Target, an Ig-like domain-containing protein from Papilionoidea: MFNLVSLLVTAALVSLQCSRQAYALLERPKLIHHNNLESNEIPTPRRRELHKYVKIDQGLPEIITNPELPLVLQCVIWGKPAPVVTWLKNGLAITDFEEDSNEIFSSHPTSVAGLMSKLVVPAPANGDVYTCVGTAGSKQKTNSTTIYTDEDSEELELPTAPLITAYYNSILQVMGSSITLPCRHYSPTKAQVYWLDRDEELIFDNSRMRVLPSGDLHIKDLSFETDMGQYTCTVKNSYGTDTASTFLYVLRG

Starting binder, a 63-residue minibinder: MKDERLEKLMDKIYDMALGNEEEPSKELKDELSEEFSEFKGFTPQSVKQLFELKKHIAEMEKE

In silico complex, binder last:
């Protein structure tokens, strides 16, 4: 009798302890939310019309039939703040091919950009669905295509020139902030990524500018007078090159 | 005074984008490219990129 009651009390205490641990982990994110709620309620409703915007300006056709291989899909996404793209295959996110995208994109909250994004699909199967997901802050837009092919695709590993798969057409950001300009690529062989500045001169790493391992260009402390203009990314392998330009618009404070 | 001239050119492109034009004419693009030619980092392609940027900003402001 007493042993059974003691066992039940012990089991109840262990259950409470486990629930408290799980609840404490969940509450950490919740404590962060309290501050935001207090500041937003008093004077006006949310300022939705101002701050976040995403549009797929050039998306995917509904259907692609018997595409030439490799299939190259393109999405053009405009957003405020500067958008990011996630590609899905049959609802599942696609991992990068060669470069880990780590640490990108604390884009400035008032930034505006048009992102040019490509996905290389060497061997699509009949009925595959590809989706581009454009995200700007908390807003998303999606666009999908379904692939129909008569035959099993055969992946050919022919050596080819590289292809730039992510870059801004243009980006606007305030002076005094830092920015990262993407230049992602697909290349079947090792490739070099380099940038030319607005004077068409090669960018070397320094205290203000650094070409990241991903190929992206990081620029600190933007200046309206010295930094606004066209920046050119080139990706080169032993079979050729690809080139894309980004217009950086530095906004005066 | 290059800064003030550049800002006026930027405003001119913004005003064209507010007009909801799909793309400026070739003659206008060539004229703007010559006006921009003394500013580093501007090319005929960058004039088109800047027009597209301003047009999308104008669309965002209407929403």
């Amino acid at each position: 009798m007493f042993n059974l009651v003691s066992l039940l009390v012990t089991a109840a205490l262990v259950s409470l302890q486990c629930s408290r641990q799980a609840y404490a982990l969940l509450e950490r994110p919740k404590l962060i939310h309290h501050n935001n709620l207090e500041s937003n309620e008093i004077p006006t409703p949310r300022r939705r019309e101002l701050h976040k915007y995403v549009k797929i300006d050039q998306g995917l056709p509904e259907i692609i039939t018997n595409p030439e291989l490799p299939l190259v899909l393109q999405c053009v996404i405009w957003g405020k703040p500067a958008p990011v793209v996630t590609w899905l295959k049959n609802g599942l996110a696609i991992t990068d091919f060669e470069e880990d995208s780590n640490e990108i994109f604390s884009s400035h909250p008032t930034s505006v950009a048009g992102l040019m994004s490509k996905l290389v699909v060497p061997a699509p199967a009949n009925g595959d669905v590809y989706t581009c997901v454009g995200t700007a802050g908390s807003k998303q837009k999606t666009n999908s295509t379904t692939i129909y092919t008569d035959e099993d695709s055969e992946e050919l590993e022919l050596p080819t020139a590289p292809l730039i798969t992510a870059y801004y057409n243009s980006i606007l950001q305030v002076m005094g902030s830092s920015i990262t300009l993407p230049c992602r690529h697909y290349s079947p062989t090792k490739a070099q990524v380099y940038w030319l500045d607005r004077d068409e001169e090669l960018i070397f790493d320094n205290s203000r500018m650094r070409v990241l391992p991903s190929g992206d260009l990081h620029i600190k402390d933007l200046s309206f007078e010295t930094d606004m203009g066209q920046y050119t990314c080139t990706v080169k392998n032993s079979y050729g090159t690809d080139t894309a330009s980004t217009f950086l618009y530095v906004l005066r404070g | 005074m290059k800064d003030e001239r550049l800002e006026k050119l930027m405003d001119k492109i913004y005003d064209m984008a507010l007009g909801n034009e799909e793309e400026p004419s070739k003659e206008l693009k060539d004229e703007l490219s010559e006006e921009f030619s003394e500013f580093k980092g501007f090319t005929p392609q960058s004039v088109k990129q800047l027009f597209e940027l301003k047009k999308h900003i104008a669309e965002m402001e209407k929403e």

All structures and binding outcomes here were computed by a structure prediction model, and none was measured experimentally.

## Variant 1

The starting binder received E to I at position 7, Q to M at 49, L to Q at 50 and I to T at 57. Predicted affinity fell sharply.

The model could not place this variant reliably, so only the old contacts were informative. In helix 1, E7 had formed a salt bridge with target R252. In helix 3, Q49 had hydrogen-bonded to target N169 and S245, L50 had rested on target F247 and Y249, and I57 on target V112. The edits made polar contact residues greasy and greasy ones polar, a plausible cause of the loss. The starting design remained the reference.

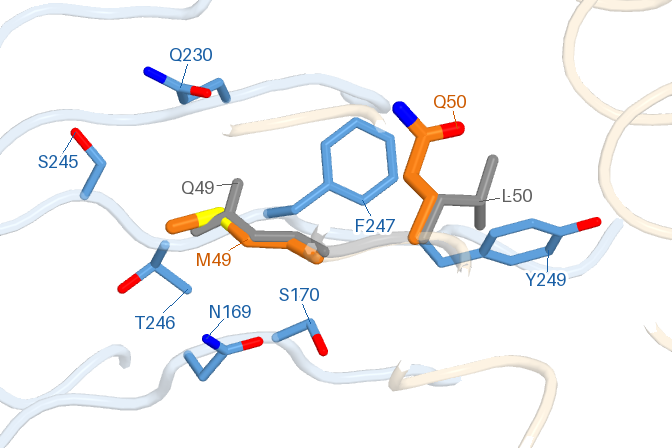
Q to M at 49 and L to Q at 50 near target N169, S245, F247 and Y249, with old side chains gray, new ones orange and target residues blue. Here and below, any dashes link polar atoms that lie close in one sampled model; a bond that most other predictions lack is treated as absent in the text.

## Variant 2

The edits were M to L at position 10, D to Q at 15, K to P at 40 and T to S at 43. Predicted binding was improved.

L10 kept methionine's contacts with target M228 and Y249, and position 15 had no lasting target contact either way. In the loop before helix 3, S43 preserved the hydrogen bond to target Q230, while P40 gave up a salt bridge with target D199 and lay against target R198. Proline may have stiffened the loop beside G41, whose backbone bonded to the target's, but no edit was tested alone. All four were carried forward as the new reference.

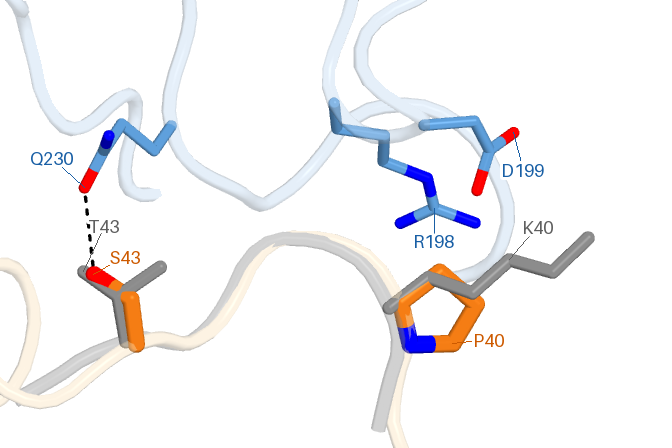
K to P at 40 and T to S at 43, with target R198, D199 and Q230.

## Variant 3

This variant paired L to I at position 10 with F to Y at 42. Together they were expected to reduce affinity.

I10 still reached target Y249 but lost target M228. In the loop, F42 had nestled against target M228 and F247, whereas Y42 made no consistent contact. The added hydroxyl may have fitted poorly in that nonpolar spot, though either edit could have been responsible. Neither was kept.

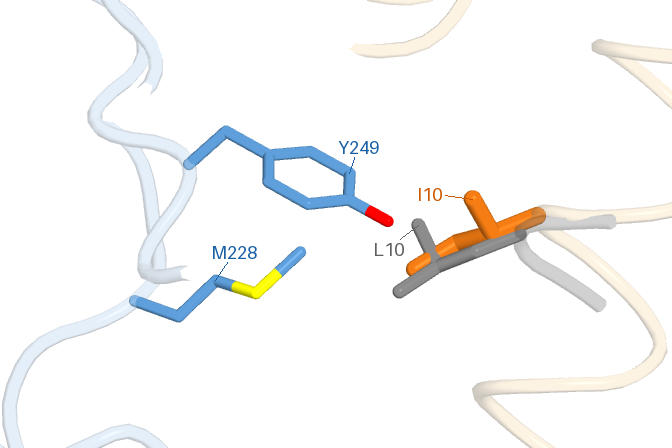
L to I at 10, with target M228 and Y249.

## Variant 4

With F to I at position 42 and E to I at 52, predicted binding was reduced.

I42 touched target F247 but no longer M228, and neighbouring binder S43 lost its hydrogen bond to target Q230. In helix 3, I52 stayed against target W78 but could not replace glutamate's hydrogen bond to target N169. Hydrophobicity alone seemed a poor substitute for the ring's reach and the acid's polar tip. The reference stood.

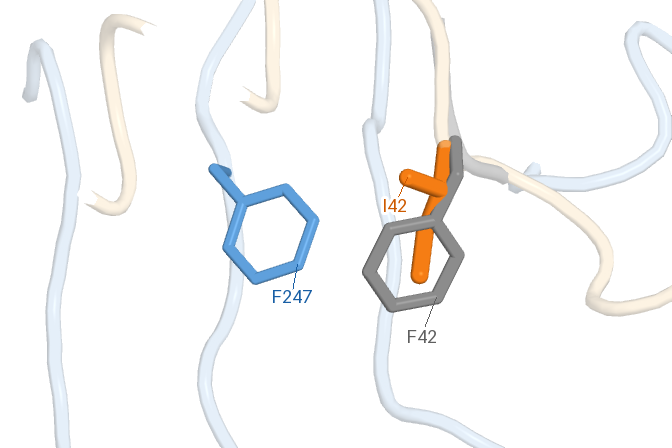
F to I at 42 near target F247, with the old binder overlaid on the new pose.

## Variant 5

Helix 3 received I to V at position 57 and E to A at 59. Predicted binding was essentially unchanged.

The shorter V57 only grazed target V112 and L172. A59 lost the salt bridge with target K55 and just brushed target Y53, while binder M60 gained a backbone hydrogen bond with target H51. Either the lost contacts mattered little or the new bond offset them. The edits were not carried forward.

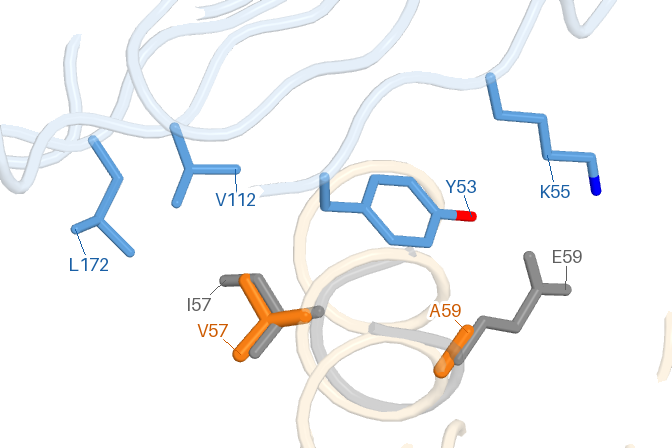
I to V at 57 and E to A at 59, with target Y53, K55, V112 and L172.

## Variant 6

The edits were E to D at position 7, G to A at 41, L to D at 53 and K to M at 54. They were expected to reduce affinity greatly.

The binder shifted on the target. D7 retained the salt bridge with target R252, but A41 lost glycine's backbone hydrogen bonds with target R198 and Q230. L53 had sat among target W78, S170, L172 and Y249. Aspartate there hydrogen-bonded to S170 and Y249, but put a charge in a largely nonpolar site, which was probably costly. M54 lost lysine's hydrogen bond to target Y249 and touched target V5 instead. The variant was discarded.

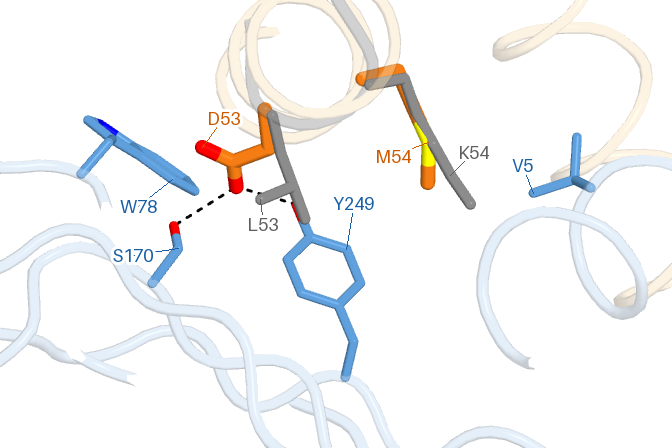
L to D at 53 and K to M at 54 near target V5, W78, S170 and Y249, with the old binder overlaid on the new pose.

## Variant 7

This variant combined L to T at position 10 with S to G at 46. Predicted affinity rose.

T10 let go of target M228 but stayed against target Y249 and added a hydrogen bond to it. G46, in helix 3, had only faint contact with target F247, where serine had rested. Helix 1 gained contacts, with K2 meeting target E225 and L6 meeting target E225 and M228, although binder D3 lost its salt bridge with target R252 and binder Q45 its hydrogen bond to target S245. The smaller side chains may have let the binder settle differently. Both edits passed into the new reference.

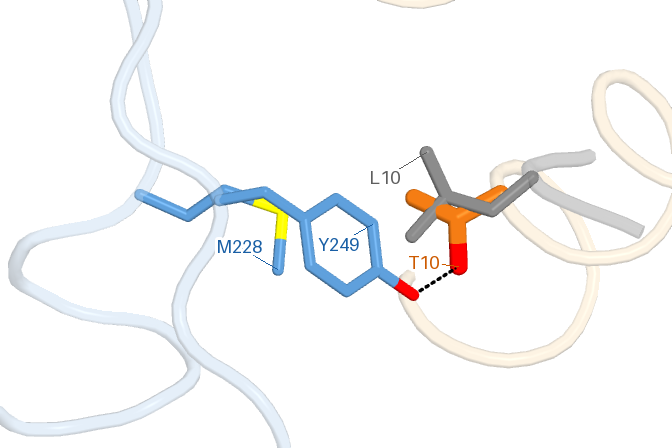
L to T at 10, with target M228 and Y249.

## Variant 8

The edits were L to Q at position 6, F to H at 39, F to M at 42 and Q to T at 49. Predicted binding was severely reduced.

No dependable complex emerged. In the reference, L6, F39 and F42 had together covered target F224, E225, M228 and F247, and Q49 had hydrogen-bonded to target N169, Q230 and S245. Threonine was probably too short to span those partners, but the other edits also disturbed nonpolar packing, so the cause stayed unresolved. None was retained.

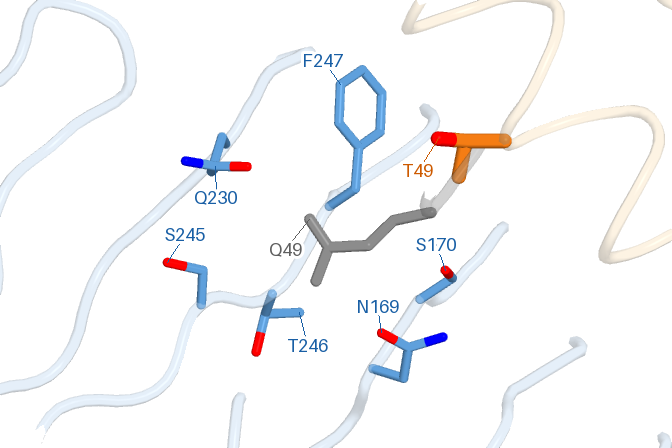
Q to T at 49, with target N169, Q230, S245 and F247.

## Variant 9

After T to L at position 10 and E to Q at 63, predicted affinity fell.

L10 touched target F224, M228 and Y249 but could not hydrogen-bond to the tyrosine. Binder K2 and L6 left target E225, and Q63, at the C-terminus, lost contact with target Y53. New polar contacts, including the restored salt bridge from binder D3 to target R252, apparently did not compensate. The reference kept T10 and E63.

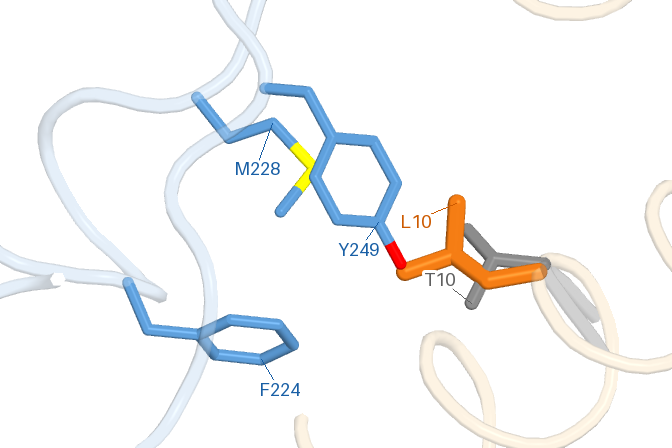
T to L at 10 near target F224, M228 and Y249, with the old binder overlaid on the new pose.

## Variant 10

The edits, E to V at position 7 and F to Y at 39, were expected to reduce affinity substantially.

V7 still touched target F224 but had no charge to pair with target R252. Y39 lost phenylalanine's contact with target E225, as did binder L6. Since binder D3 had already left R252 in the reference, removing E7 may have been especially costly, though the loop edit could have contributed. Both were dropped.

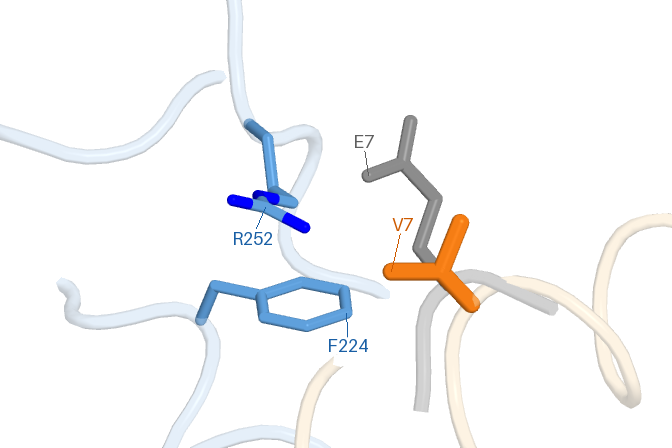
E to V at 7, with target F224 and R252.

## Variant 11

This variant carried T to L at position 10, S to L at 33, P to K at 40 and L to Q at 50. Predicted affinity fell steeply.

L10 again lacked the hydrogen bond to target Y249, and binder K2 and L6 lost their contacts with target E225. Position 33, in helix 2, had no regular target contact before or after. K40 only skimmed target R198 and D199, where proline had fitted closely. Q50 kept target F247 but lost Y249, so weaker contacts on that tyrosine from both helices may have contributed. The reference was retained.

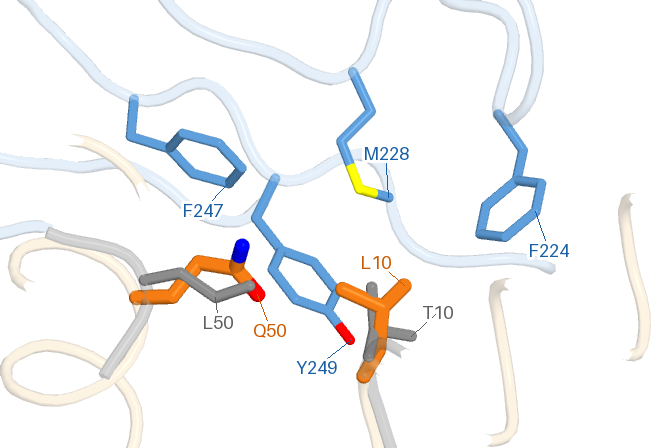
T to L at 10 and L to Q at 50, with target F224, M228, F247 and Y249.

## Variant 12

With T to L at position 10 and I to V at 13, predicted binding was reduced.

Neither residue at 13 made sustained target contact, so this came closest to testing position 10 alone, although an effect on the binder's own packing was possible. L10 again traded the hydrogen bond to target Y249 for broader nonpolar contact, while binder L6 lost target E225 and M228. This suggested that threonine suited the site through both its hydroxyl and its small size. Neither edit was adopted.

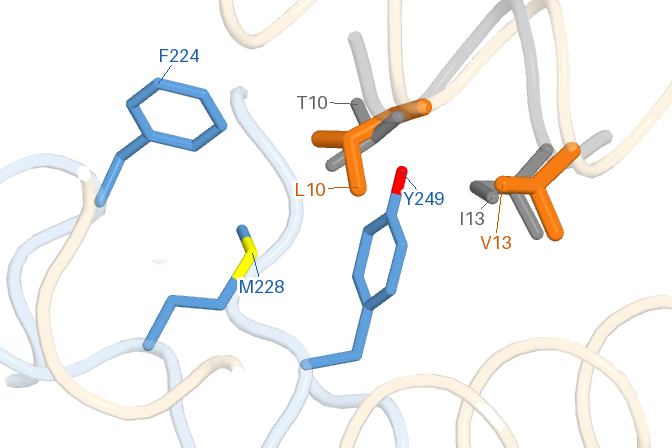
T to L at 10 and I to V at 13, with target F224, M228 and Y249.

## Variant 13

The edits were K to H at position 2, T to V at 10, F to D at 42 and Q to H at 49. Predicted binding was greatly reduced.

The binder's position became too uncertain to assign contacts. K2 had touched target E225. Valine removed the hydroxyl that had bonded to target Y249, aspartate replaced the ring lying against target M228 and F247 with a charge, and histidine probably could not reproduce the hydrogen bonds of Q49. Any of these could have contributed, and the reference stayed in place.

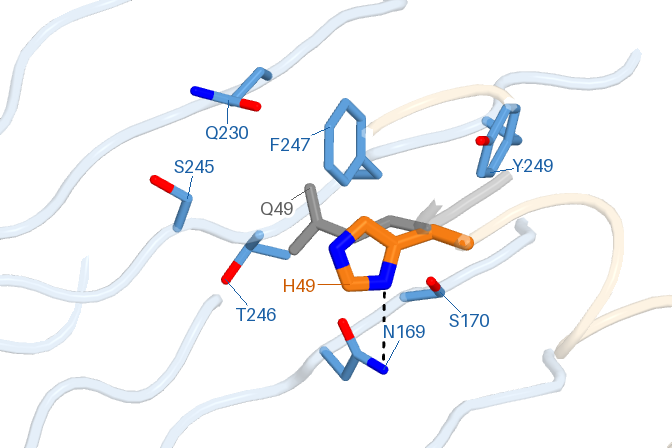
Q to H at 49, with target N169, Q230, S245 and F247.

## Variant 14

This variant combined T to L at position 10, G to A at 46, I to V at 57 and E to Q at 63. Predicted affinity declined.

A46 made fuller contact with target Q230 and F247, V57 kept target V112, and Q63 kept target Y53. L10 brought the familiar loss of the Y249 hydrogen bond, along with the target contacts of binder K2 and L6 at E225. That pattern pointed to position 10, although binder E52 also came near the like-charged target D57. The edits were set aside.

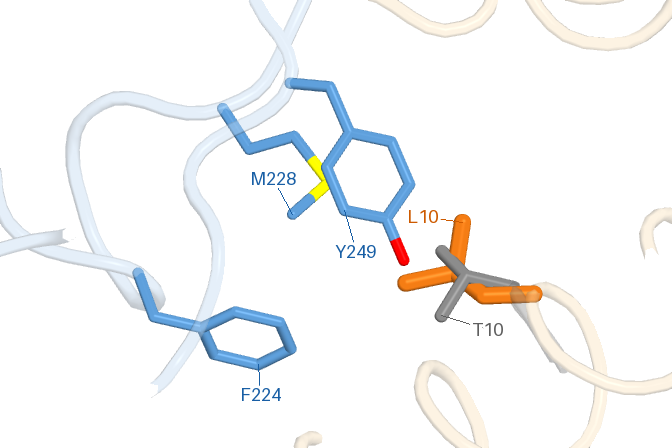
T to L at 10, with target F224, M228 and Y249.

## Variant 15

The edits were T to L at position 10, L to A at 50, H to R at 56 and I to V at 57. They were expected to reduce affinity.

L10, A50 and the unedited binder K54 all gave up something at target Y249: hydrogen bonds at 10 and 54, and packing at 50. V57 still touched target V112. R56 exchanged histidine's hydrogen bond to target W78 for a salt bridge with target D57, but approached the positive target K55, which lost its salt bridge with binder E59. The new charge pair seemingly did not repay these losses, and nothing was carried forward.

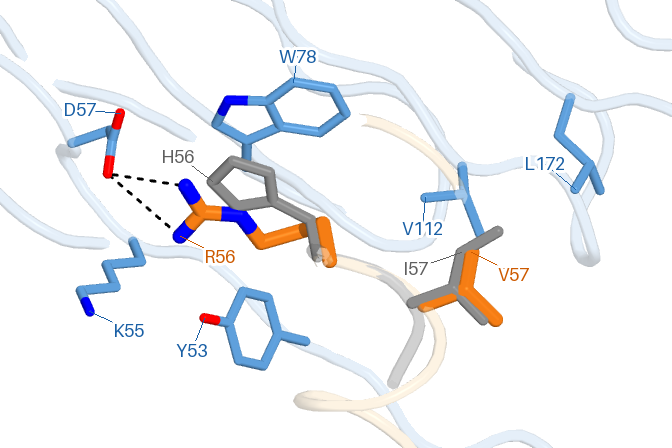
H to R at 56 and I to V at 57, with target K55, D57, W78 and V112.

## What the predictions favored

Variant 7 was the best design overall, with a confidently modelled interface and predicted binding far above the start. Its net edits were M to T at position 10, D to Q at 15, K to P at 40, T to S at 43 and S to G at 46.

Final binder: MKDERLEKLTDKIYQMALGNEEEPSKELKDELSEEFSEFPGFSPQGVKQLFELKKHIAEMEKE

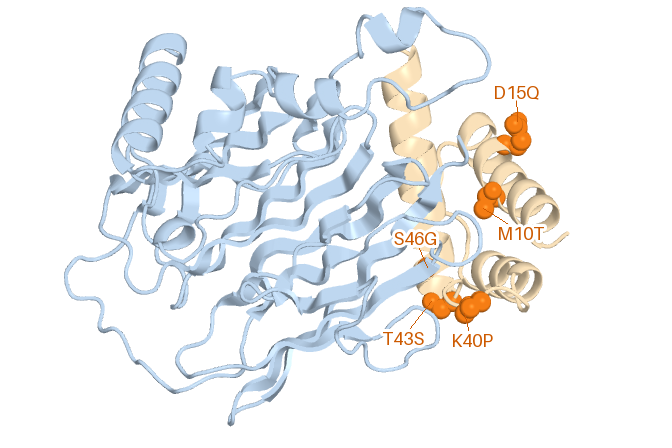
The final complex, with the target pale blue, the binder pale orange and side chains that differ from the start as orange spheres.

Because edits always came in groups, the preferences at single positions remained inferences. The predictions favored surrounding target F247 and Y249 with nonpolar side chains at binder positions 42, 50 and 53, namely phenylalanine and two leucines, while T10 and K54 hydrogen-bonded to the tyrosine. Glutamine at 49 supplied a long polar link to target N169, Q230 and S245, and every variant replacing it lost a reliable pose.

In helix 1, the predictions favored an acid at 7 facing target R252 and leucine at 6 against target F224, E225 and M228. In the loop, they favored F39, P40, glycine at 41 for backbone bonding and a small hydroxyl at 43 for target Q230. Toward the C-terminus, H56 and M60 covered target W78, while 57 and 59 tolerated smaller residues.

The changes to avoid, by these predictions, were a purely nonpolar residue in place of T10, loss of the charge at 7, tyrosine at 39 or 42, a smaller or polar residue at 50, and an acid at 42 or 53.